Biochemist: How does the starting nanobody sit on its target, a bacterial MPN domain-containing protein?

The target sequence is: MSKYRKYPLEILKVSESIHGIPMSSPEKVYEYMKTEALADREIFWVLHINNKNKIVKKEMTAMGTVNSCAVVPGIVLRSVVANGVPCIVTVHNHPSGDPAPSQEDRNLWRSLSEGCKLLGITLVDNIIIGTSSYYSETESRERR

The starting binder is: EVQLVESGGGLVQAGGSLRLSCVASGITISDNTMAWYRQPPGNERDWVATIAGGVLLYADSVKGRFTVSRDNAKNTLYLQMNSLEPEDTATYYCWDRDNDIWGQGTLVTVSS

Here is the predicted structure of the unmutated complex.
């Protein structure tokens, strides 16, 4: 059977409130998000982290076509400011299953980092989820 | 002129404790994302712990035993290492992610 998750027709839910998943490692983020690696398109999520270091919201901020996802930093950060959290983690998948970051991924991360610093938001990590592995900027390498 | 300098390494018996320090000069680290890595003899450098704002992250191998913290007044990052095991033997490095600057490392040897 296909290893890829089809995104359901009711994906109109663009965010999800969550009761306090601990933010303790990139691996914990991967375990929480790994089923999203099976999406049939590139999708960008922001995890909102409160002042007790808990993930309290998962928000899909961009959904692309099969091979690309246009992320607008202003749209990402607007929601974070409105929610009032001090910290975020970004997560996106590569439908190819290969979590290696592209130059475009790194350019986006730099732009988001600059925006976060201006707004007083901590960008804790940027994570790419693949089929059975992930890349964490914090770990600076691919992990299974 | 800009540098990170680790200290506090040394020889310790299994079960013991050490506190590593990483003093920054030429830059301020108070709001930066800072991390500890270690390189065991003959192996690749591995991530140990990160402090980002109020968030603390740990590799599974050190969770519950190591604590990362910082003292902004002293411009210093710390790694408190408890219940040390021989497998913790490595050169420990601090890293400032925001500036992409590494220290030169401090050697920790854990004997059985």
């Amino acid at each position: 059977m296909s290893k890829y998750r089809k995104y359901p027709l009711e994906i109109l839910k663009v965010s999800e409130s969550i009761h306090g998943i601990p933010m303790s490692s990139p691996e914990k983020v991967y375990e929480y998000m790994k089923t999203e690696a099976l999406a049939d398109r590139e999708i960008f999520w922001v995890l909102h982290i409160n002042n007790k270091n808990k993930i309290v919201k998962k928000e899909m901020t961009a959904m692309g076509t099969v091979n690309s996802c246009a992320v607008v930093p202003g749209i990402v950060l607007r929601s974070v400011v409105a929610n009032g959290v001090p910290c975020i983690v970004t997560v996106h998948n590569h439908p190819s299953g290969d979590p290696a970051p592209s130059q475009e991924d790194r350019n986006l991360w730099r732009s988001l980092s600059e925006g976060c610093k201006l707004l007083g938001i901590t960008l804790v990590d940027n994570i790419i989820i693949g089929t059975s592995s992930y890349y964490s900027e914090t770990e600076s390498r691919e992990r299974r | 002129e800009v540098q990170l300098v680790e200290s506090g390494g040394g020889l310790v018996q299994a079960g013991g404790s050490l506190r590593l320090s990483c003093v920054a000069s030429g830059i301020t680290i108070s709001d930066n994302t800072m991390a500890w890595y270690r390189q065991p003899p003959g192996n690749e450098r591995d991530w140990v712990a990160t402090i980002a704002g109020g968030v603390l992250l740990y590799a599974d191998s050190v969770k519950g035993r190591f604590t990362v913290s910082r003292d902004n007044a002293k411009n210093t990052l710390y790694l408190q290492m408890n219940s040390l095991e021989p497998e913790d033997t490595a050169t420990y490095y601090c890293w400032d992610r925001d500036n992409d600057i590494w220290g030169q490392g401090t050697l920790v040897t854990v004997s059985s």

Structural biologist: All structures and outcomes here are computed, not measured. With each chain numbered sequentially, the binder's CDR2 gathers Ala52, Val55 and Leu57 around target Val124, while Arg97 in CDR3 hydrogen-bonds to the backbone of target Leu123 and Val124. In the binder's framework, Tyr37 and Trp47 meet target Thr138, and Asp46 forms a salt bridge with target Arg141. This design is our initial reference, and every swap is in the binder.

Biochemist: What happens with p.Gly53Glu and p.Leu56Glu in CDR2?

Structural biologist: The pair is predicted to be severely damaging. Gly53 only grazes target Thr122, as Leu56 does target Met23 and Ser24. The mutant cannot be placed reliably, and those faint contacts do not explain why.

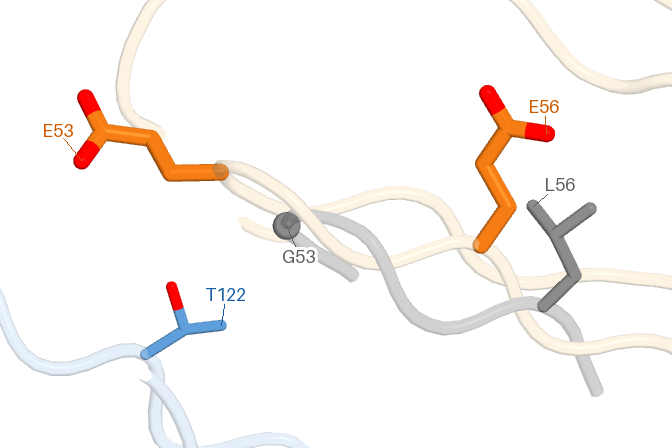
The p.Gly53Glu and p.Leu56Glu swaps with target Thr122, showing old side chains in gray, new ones in orange and target residues in blue. The close-ups each come from a single predicted structure, whose polar contacts are dashed; the description keeps to bonds found in a majority of the models.

Biochemist: And p.Gly53Lys alone?

Structural biologist: Its predicted effect is positive, making this mutant the reference. Lys53 lies against target Cys87 and Thr122, hydrogen-bonding to Thr122 and the backbone of target Gly120. Elsewhere, binder Trp102 meets target Arg144, while binder Asp98 loses a salt bridge to target Lys117. The long side chain probably helps by covering surface that glycine cannot reach.

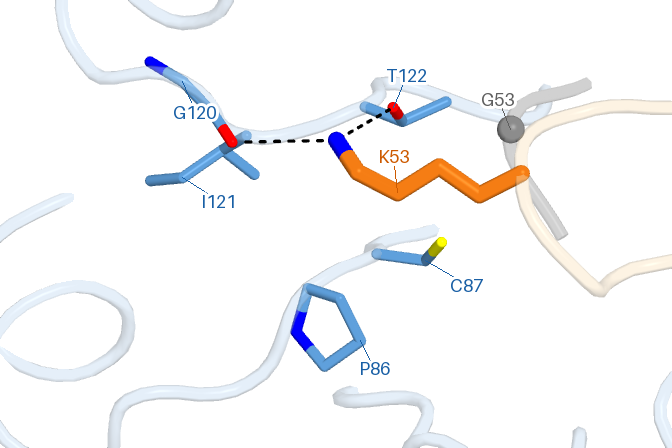
The p.Gly53Lys swap beside target Cys87, Gly120 and Thr122.

Biochemist: How about p.Ala52Val with p.Gly54Asp, on either side?

Structural biologist: The predicted effect is strongly negative. In the reference, Ala52 rests on target Val124 and Gly54 brushes target Asn53, but the mutant has no dependable pose. Branched valine may crowd the contact, or aspartate may be costly to strip of water.

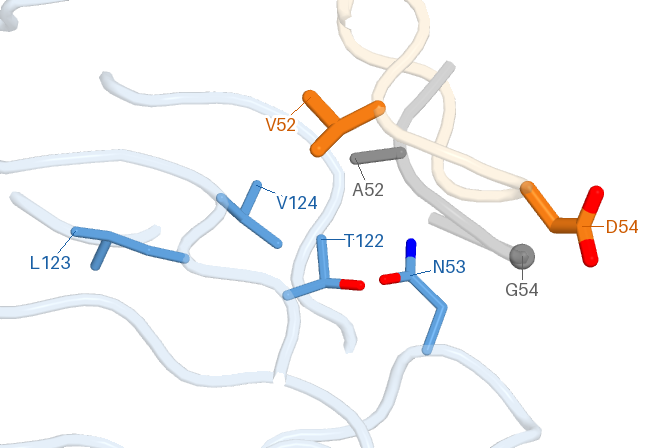
The p.Ala52Val and p.Gly54Asp swaps near target Asn53 and Val124.

Biochemist: What do p.Gly54Val and p.Leu57Met do in that loop?

Structural biologist: They are predicted to be advantageous, and both join Lys53 in the reference. Val54 now sits against target Asn51 and Asn53. Met57 keeps leucine's contacts with target Met23, Ser24 and Val124 and adds Ser25 and Thr138, plausibly because its unbranched chain reaches farther. Both swaps extend the packing, so neither can take sole credit.

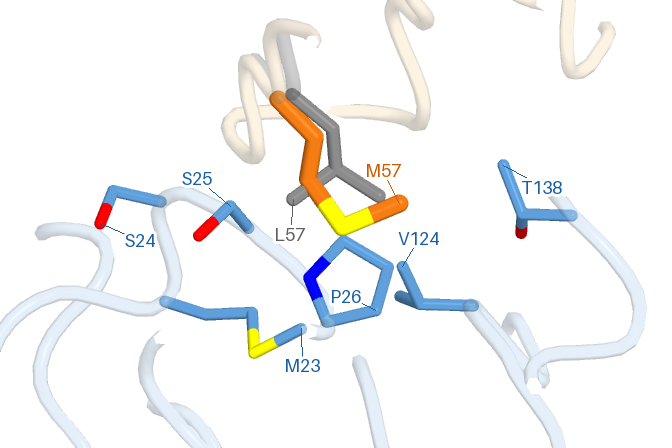
The p.Leu57Met swap among target Met23, Ser24, Ser25, Val124 and Thr138.

Biochemist: What about p.Ala52Glu?

Structural biologist: That swap is predicted to be highly damaging. No trustworthy binding arrangement emerges. Alanine's methyl group suits hydrophobic target Val124, whereas glutamate probably brings both too much bulk and a charge that is hard to bury.

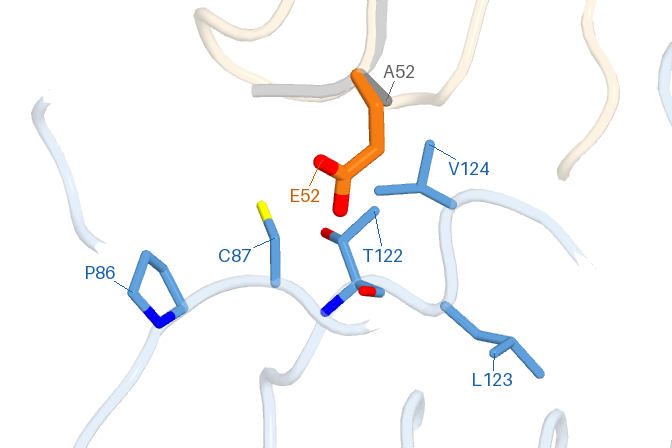
The p.Ala52Glu mutant laid onto the reference pose, near target Cys87, Thr122 and Val124.

Biochemist: How do p.Val54Ile and p.Tyr58Lys fare, both in CDR2?

Structural biologist: Their predicted effect is negative. Ile54 still touches target Asn51 and Asn53, and Lys58 keeps tyrosine's backbone-to-backbone hydrogen bond with target Ser24. Binder Met57 gains contacts with target Pro26 and Asp125, but binder Lys53 loses a hydrogen bond to the backbone of target Pro86. The loop may settle less favorably, through either swap or both.

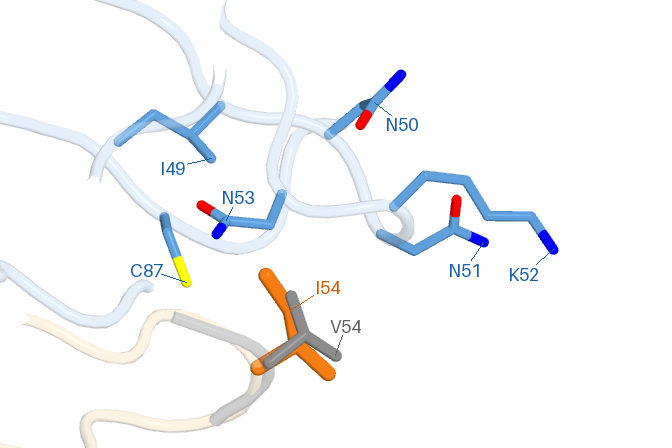
The p.Val54Ile swap beside target Ile49, Asn51 and Asn53.

Biochemist: And if p.Val54Ile comes with p.Arg97Leu in CDR3?

Structural biologist: This mutant is predicted to be severely damaging to binding. Its position on the target is uncertain. Leucine's side chain cannot replace arginine's hydrogen bonds to target Leu123 and Val124, a likely cost, though enlarging Val54 against target Asn51 and Asn53 may contribute.

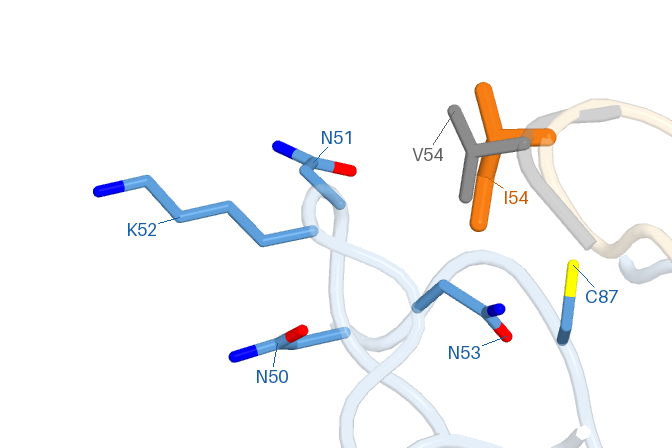
The p.Val54Ile swap with target Asn51, Asn53 and Cys87.

Biochemist: What comes of p.Tyr58Leu in CDR2 plus p.Asp98Gly in CDR3?

Structural biologist: The combination is predicted to be damaging. Leu58 loses the backbone hydrogen bond to target Ser24, while binder position 98 hardly meets target Lys117 before or after. Binder Arg97 trades its bonds to target Leu123 and Val124 for one to target Ser113, and binder Thr33 picks up the Leu123 backbone. Glycine's flexibility might unsettle the neighboring arginine, but the two swaps cannot be separated.

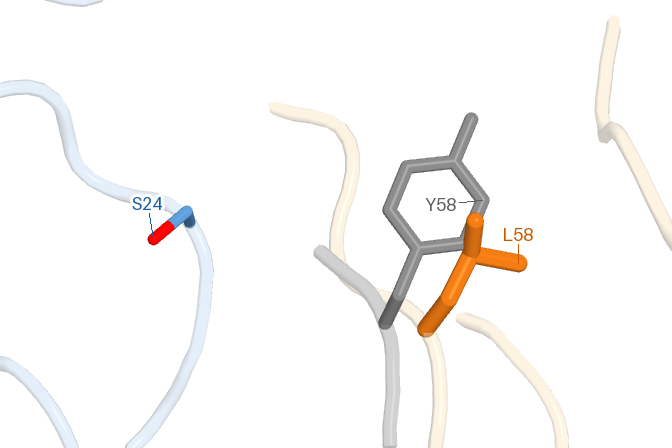
The p.Tyr58Leu swap next to target Ser24.

Biochemist: How about p.Val54Asp with p.Met57Val?

Structural biologist: A large negative effect is predicted, with no convincing complex. Aspartate puts a charge where Val54 lies against target Asn51 and Asn53. Valine is probably too short to span target Met23, Ser25, Val124 and Thr138 as Met57 does. Either could be responsible.

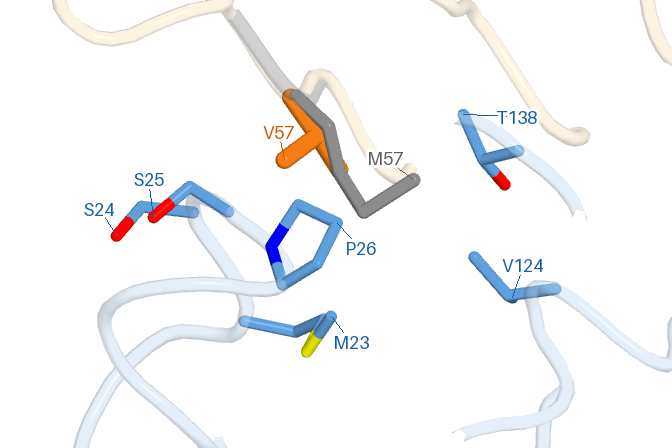
The p.Met57Val swap, with the mutant laid onto the reference pose, near target Met23, Ser25, Val124 and Thr138.

Biochemist: What about p.Lys53Tyr in CDR2 and p.Asp100Glu in CDR3?

Structural biologist: Together they are predicted to be advantageous, and the reference takes on both. Tyr53 gives up lysine's hydrogen bonds and lies against target Pro86, Cys87 and Thr122, suggesting that a broad ring suits this patch. Binder position 100 makes no lasting target contact with either residue, but its contribution cannot be excluded.

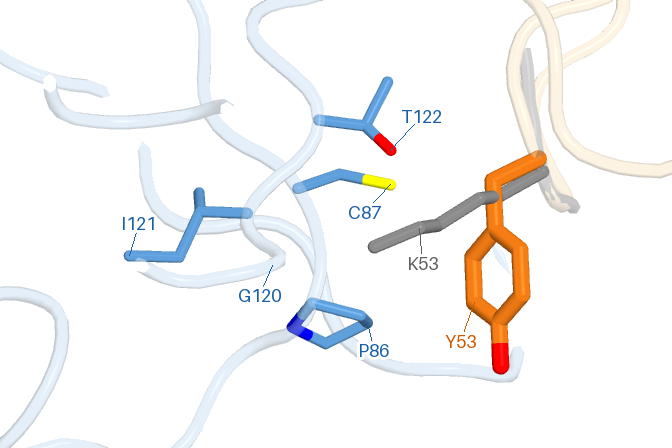
The p.Lys53Tyr swap beside target Pro86, Cys87 and Thr122.

Biochemist: What follows from p.Ala52Thr and p.Arg97Asn?

Structural biologist: The predicted effect is strongly negative, and the mutant finds no reliable placement. Threonine adds a polar branch where Ala52 meets target Val124. Asparagine can donate hydrogen bonds, but may be too short to reach the backbone of target Leu123 and Val124 as arginine does.

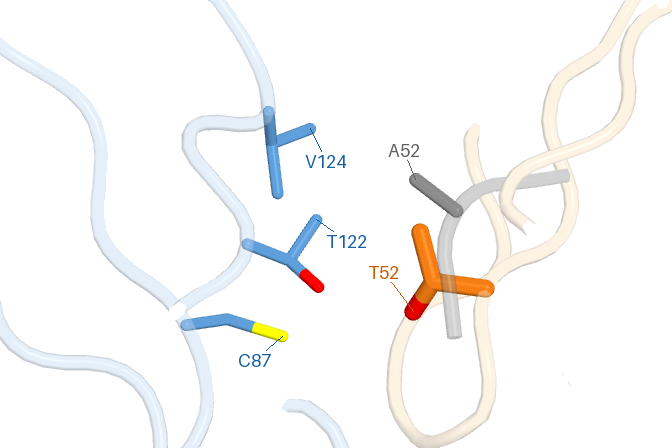
The p.Ala52Thr swap near target Cys87, Thr122 and Val124.

Biochemist: And p.Thr50Gly with p.Ala52Asp in CDR2?

Structural biologist: They are predicted to be highly damaging, leaving the pose unresolved. Thr50 only skims target Thr138, so replacing Ala52 with a charged residue against target Val124 seems the likelier cause, as with glutamate. Glycine could also loosen the loop.

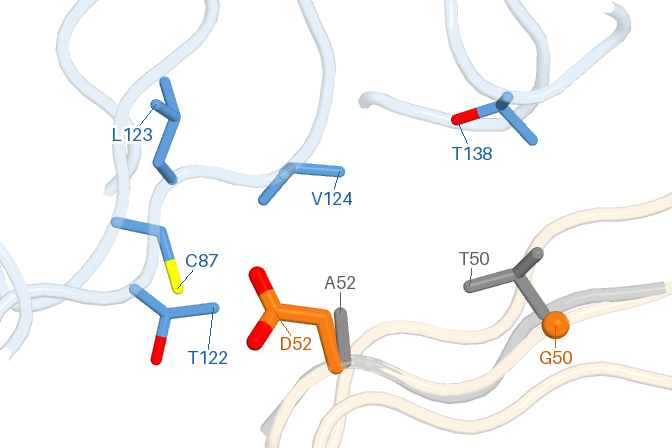
The p.Thr50Gly and p.Ala52Asp mutant laid onto the reference pose, near target Val124 and Thr138.

Biochemist: What does p.Arg97Lys do?

Structural biologist: It is predicted to be tolerated, with essentially no change, so the reference keeps arginine. Lys97 holds the backbone of target Leu123 but lets go of Val124, while the backbone of binder Asp98 gains a hydrogen bond to target Lys117. Another long, positive donor can apparently do much the same job.

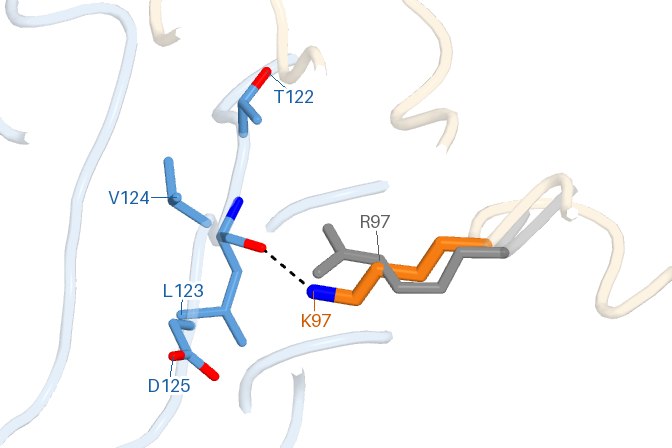
The p.Arg97Lys swap beside target Leu123 and Val124.

Biochemist: And p.Arg97Ile?

Structural biologist: Here the predicted effect is sharply negative, with no credible pose. Isoleucine has no side-chain donor for the backbone of target Leu123 and Val124. As a lone swap, it supports the inference that this position needs reach and hydrogen bonding.

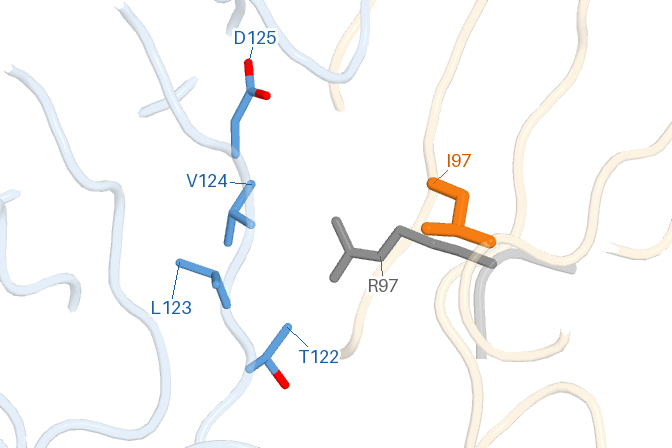
The p.Arg97Ile mutant laid onto the reference pose, beside target Leu123 and Val124.

Biochemist: How does p.Val54Met fare?

Structural biologist: It is predicted to be severely damaging. Met54 keeps valine's contact with target Asn51 but loses target Asn53. Compact valine may fit better between them, though that loss hardly explains so large an effect.

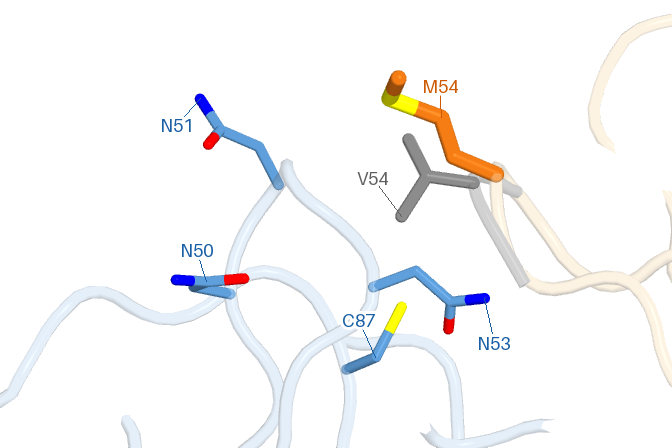
The p.Val54Met swap near target Asn51 and Asn53.

Biochemist: Which design comes out best overall?

Structural biologist: The one carrying p.Gly53Tyr, p.Gly54Val, p.Leu57Met and p.Asp100Glu. Its predicted advantage over the start is large, and its interface is modelled with confidence.

Its sequence is: EVQLVESGGGLVQAGGSLRLSCVASGITISDNTMAWYRQPPGNERDWVATIAYVVLMYADSVKGRFTVSRDNAKNTLYLQMNSLEPEDTATYYCWDRDNEIWGQGTLVTVSS

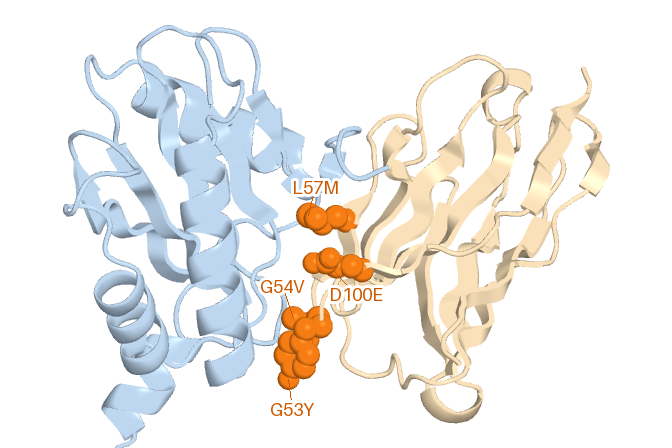
The whole final complex, with the target pale blue, the binder pale orange and side chains that differ from the start as orange spheres.

Biochemist: So what does this target want from a binder?

Structural biologist: The predictions favor a closely fitted CDR2: small Ala52 on target Val124, Val55 alongside, and a large residue at binder position 53, tyrosine or lysine, over target Cys87 and Thr122. As a pair, they favor compact Val54 against target Asn51 and Asn53 and flexible Met57 spanning target Met23 and Thr138.

In CDR3, they favor arginine or lysine at position 97, donating to the target backbone around Leu123. The best design also retains Tyr58's backbone bond to target Ser24, framework Tyr37 and Trp47 at target Thr138, and acidic Glu44 and Asp46 at target Arg141, though those framework residues go unvaried.

The predictions argue against larger or charged residues at binder position 52, methionine at 54, and short or nonpolar residues at 97. Glutamate at 53 or 56, aspartate or isoleucine at 54, valine at 57 and replacements for Tyr58 also look risky, but that evidence comes only from paired swaps.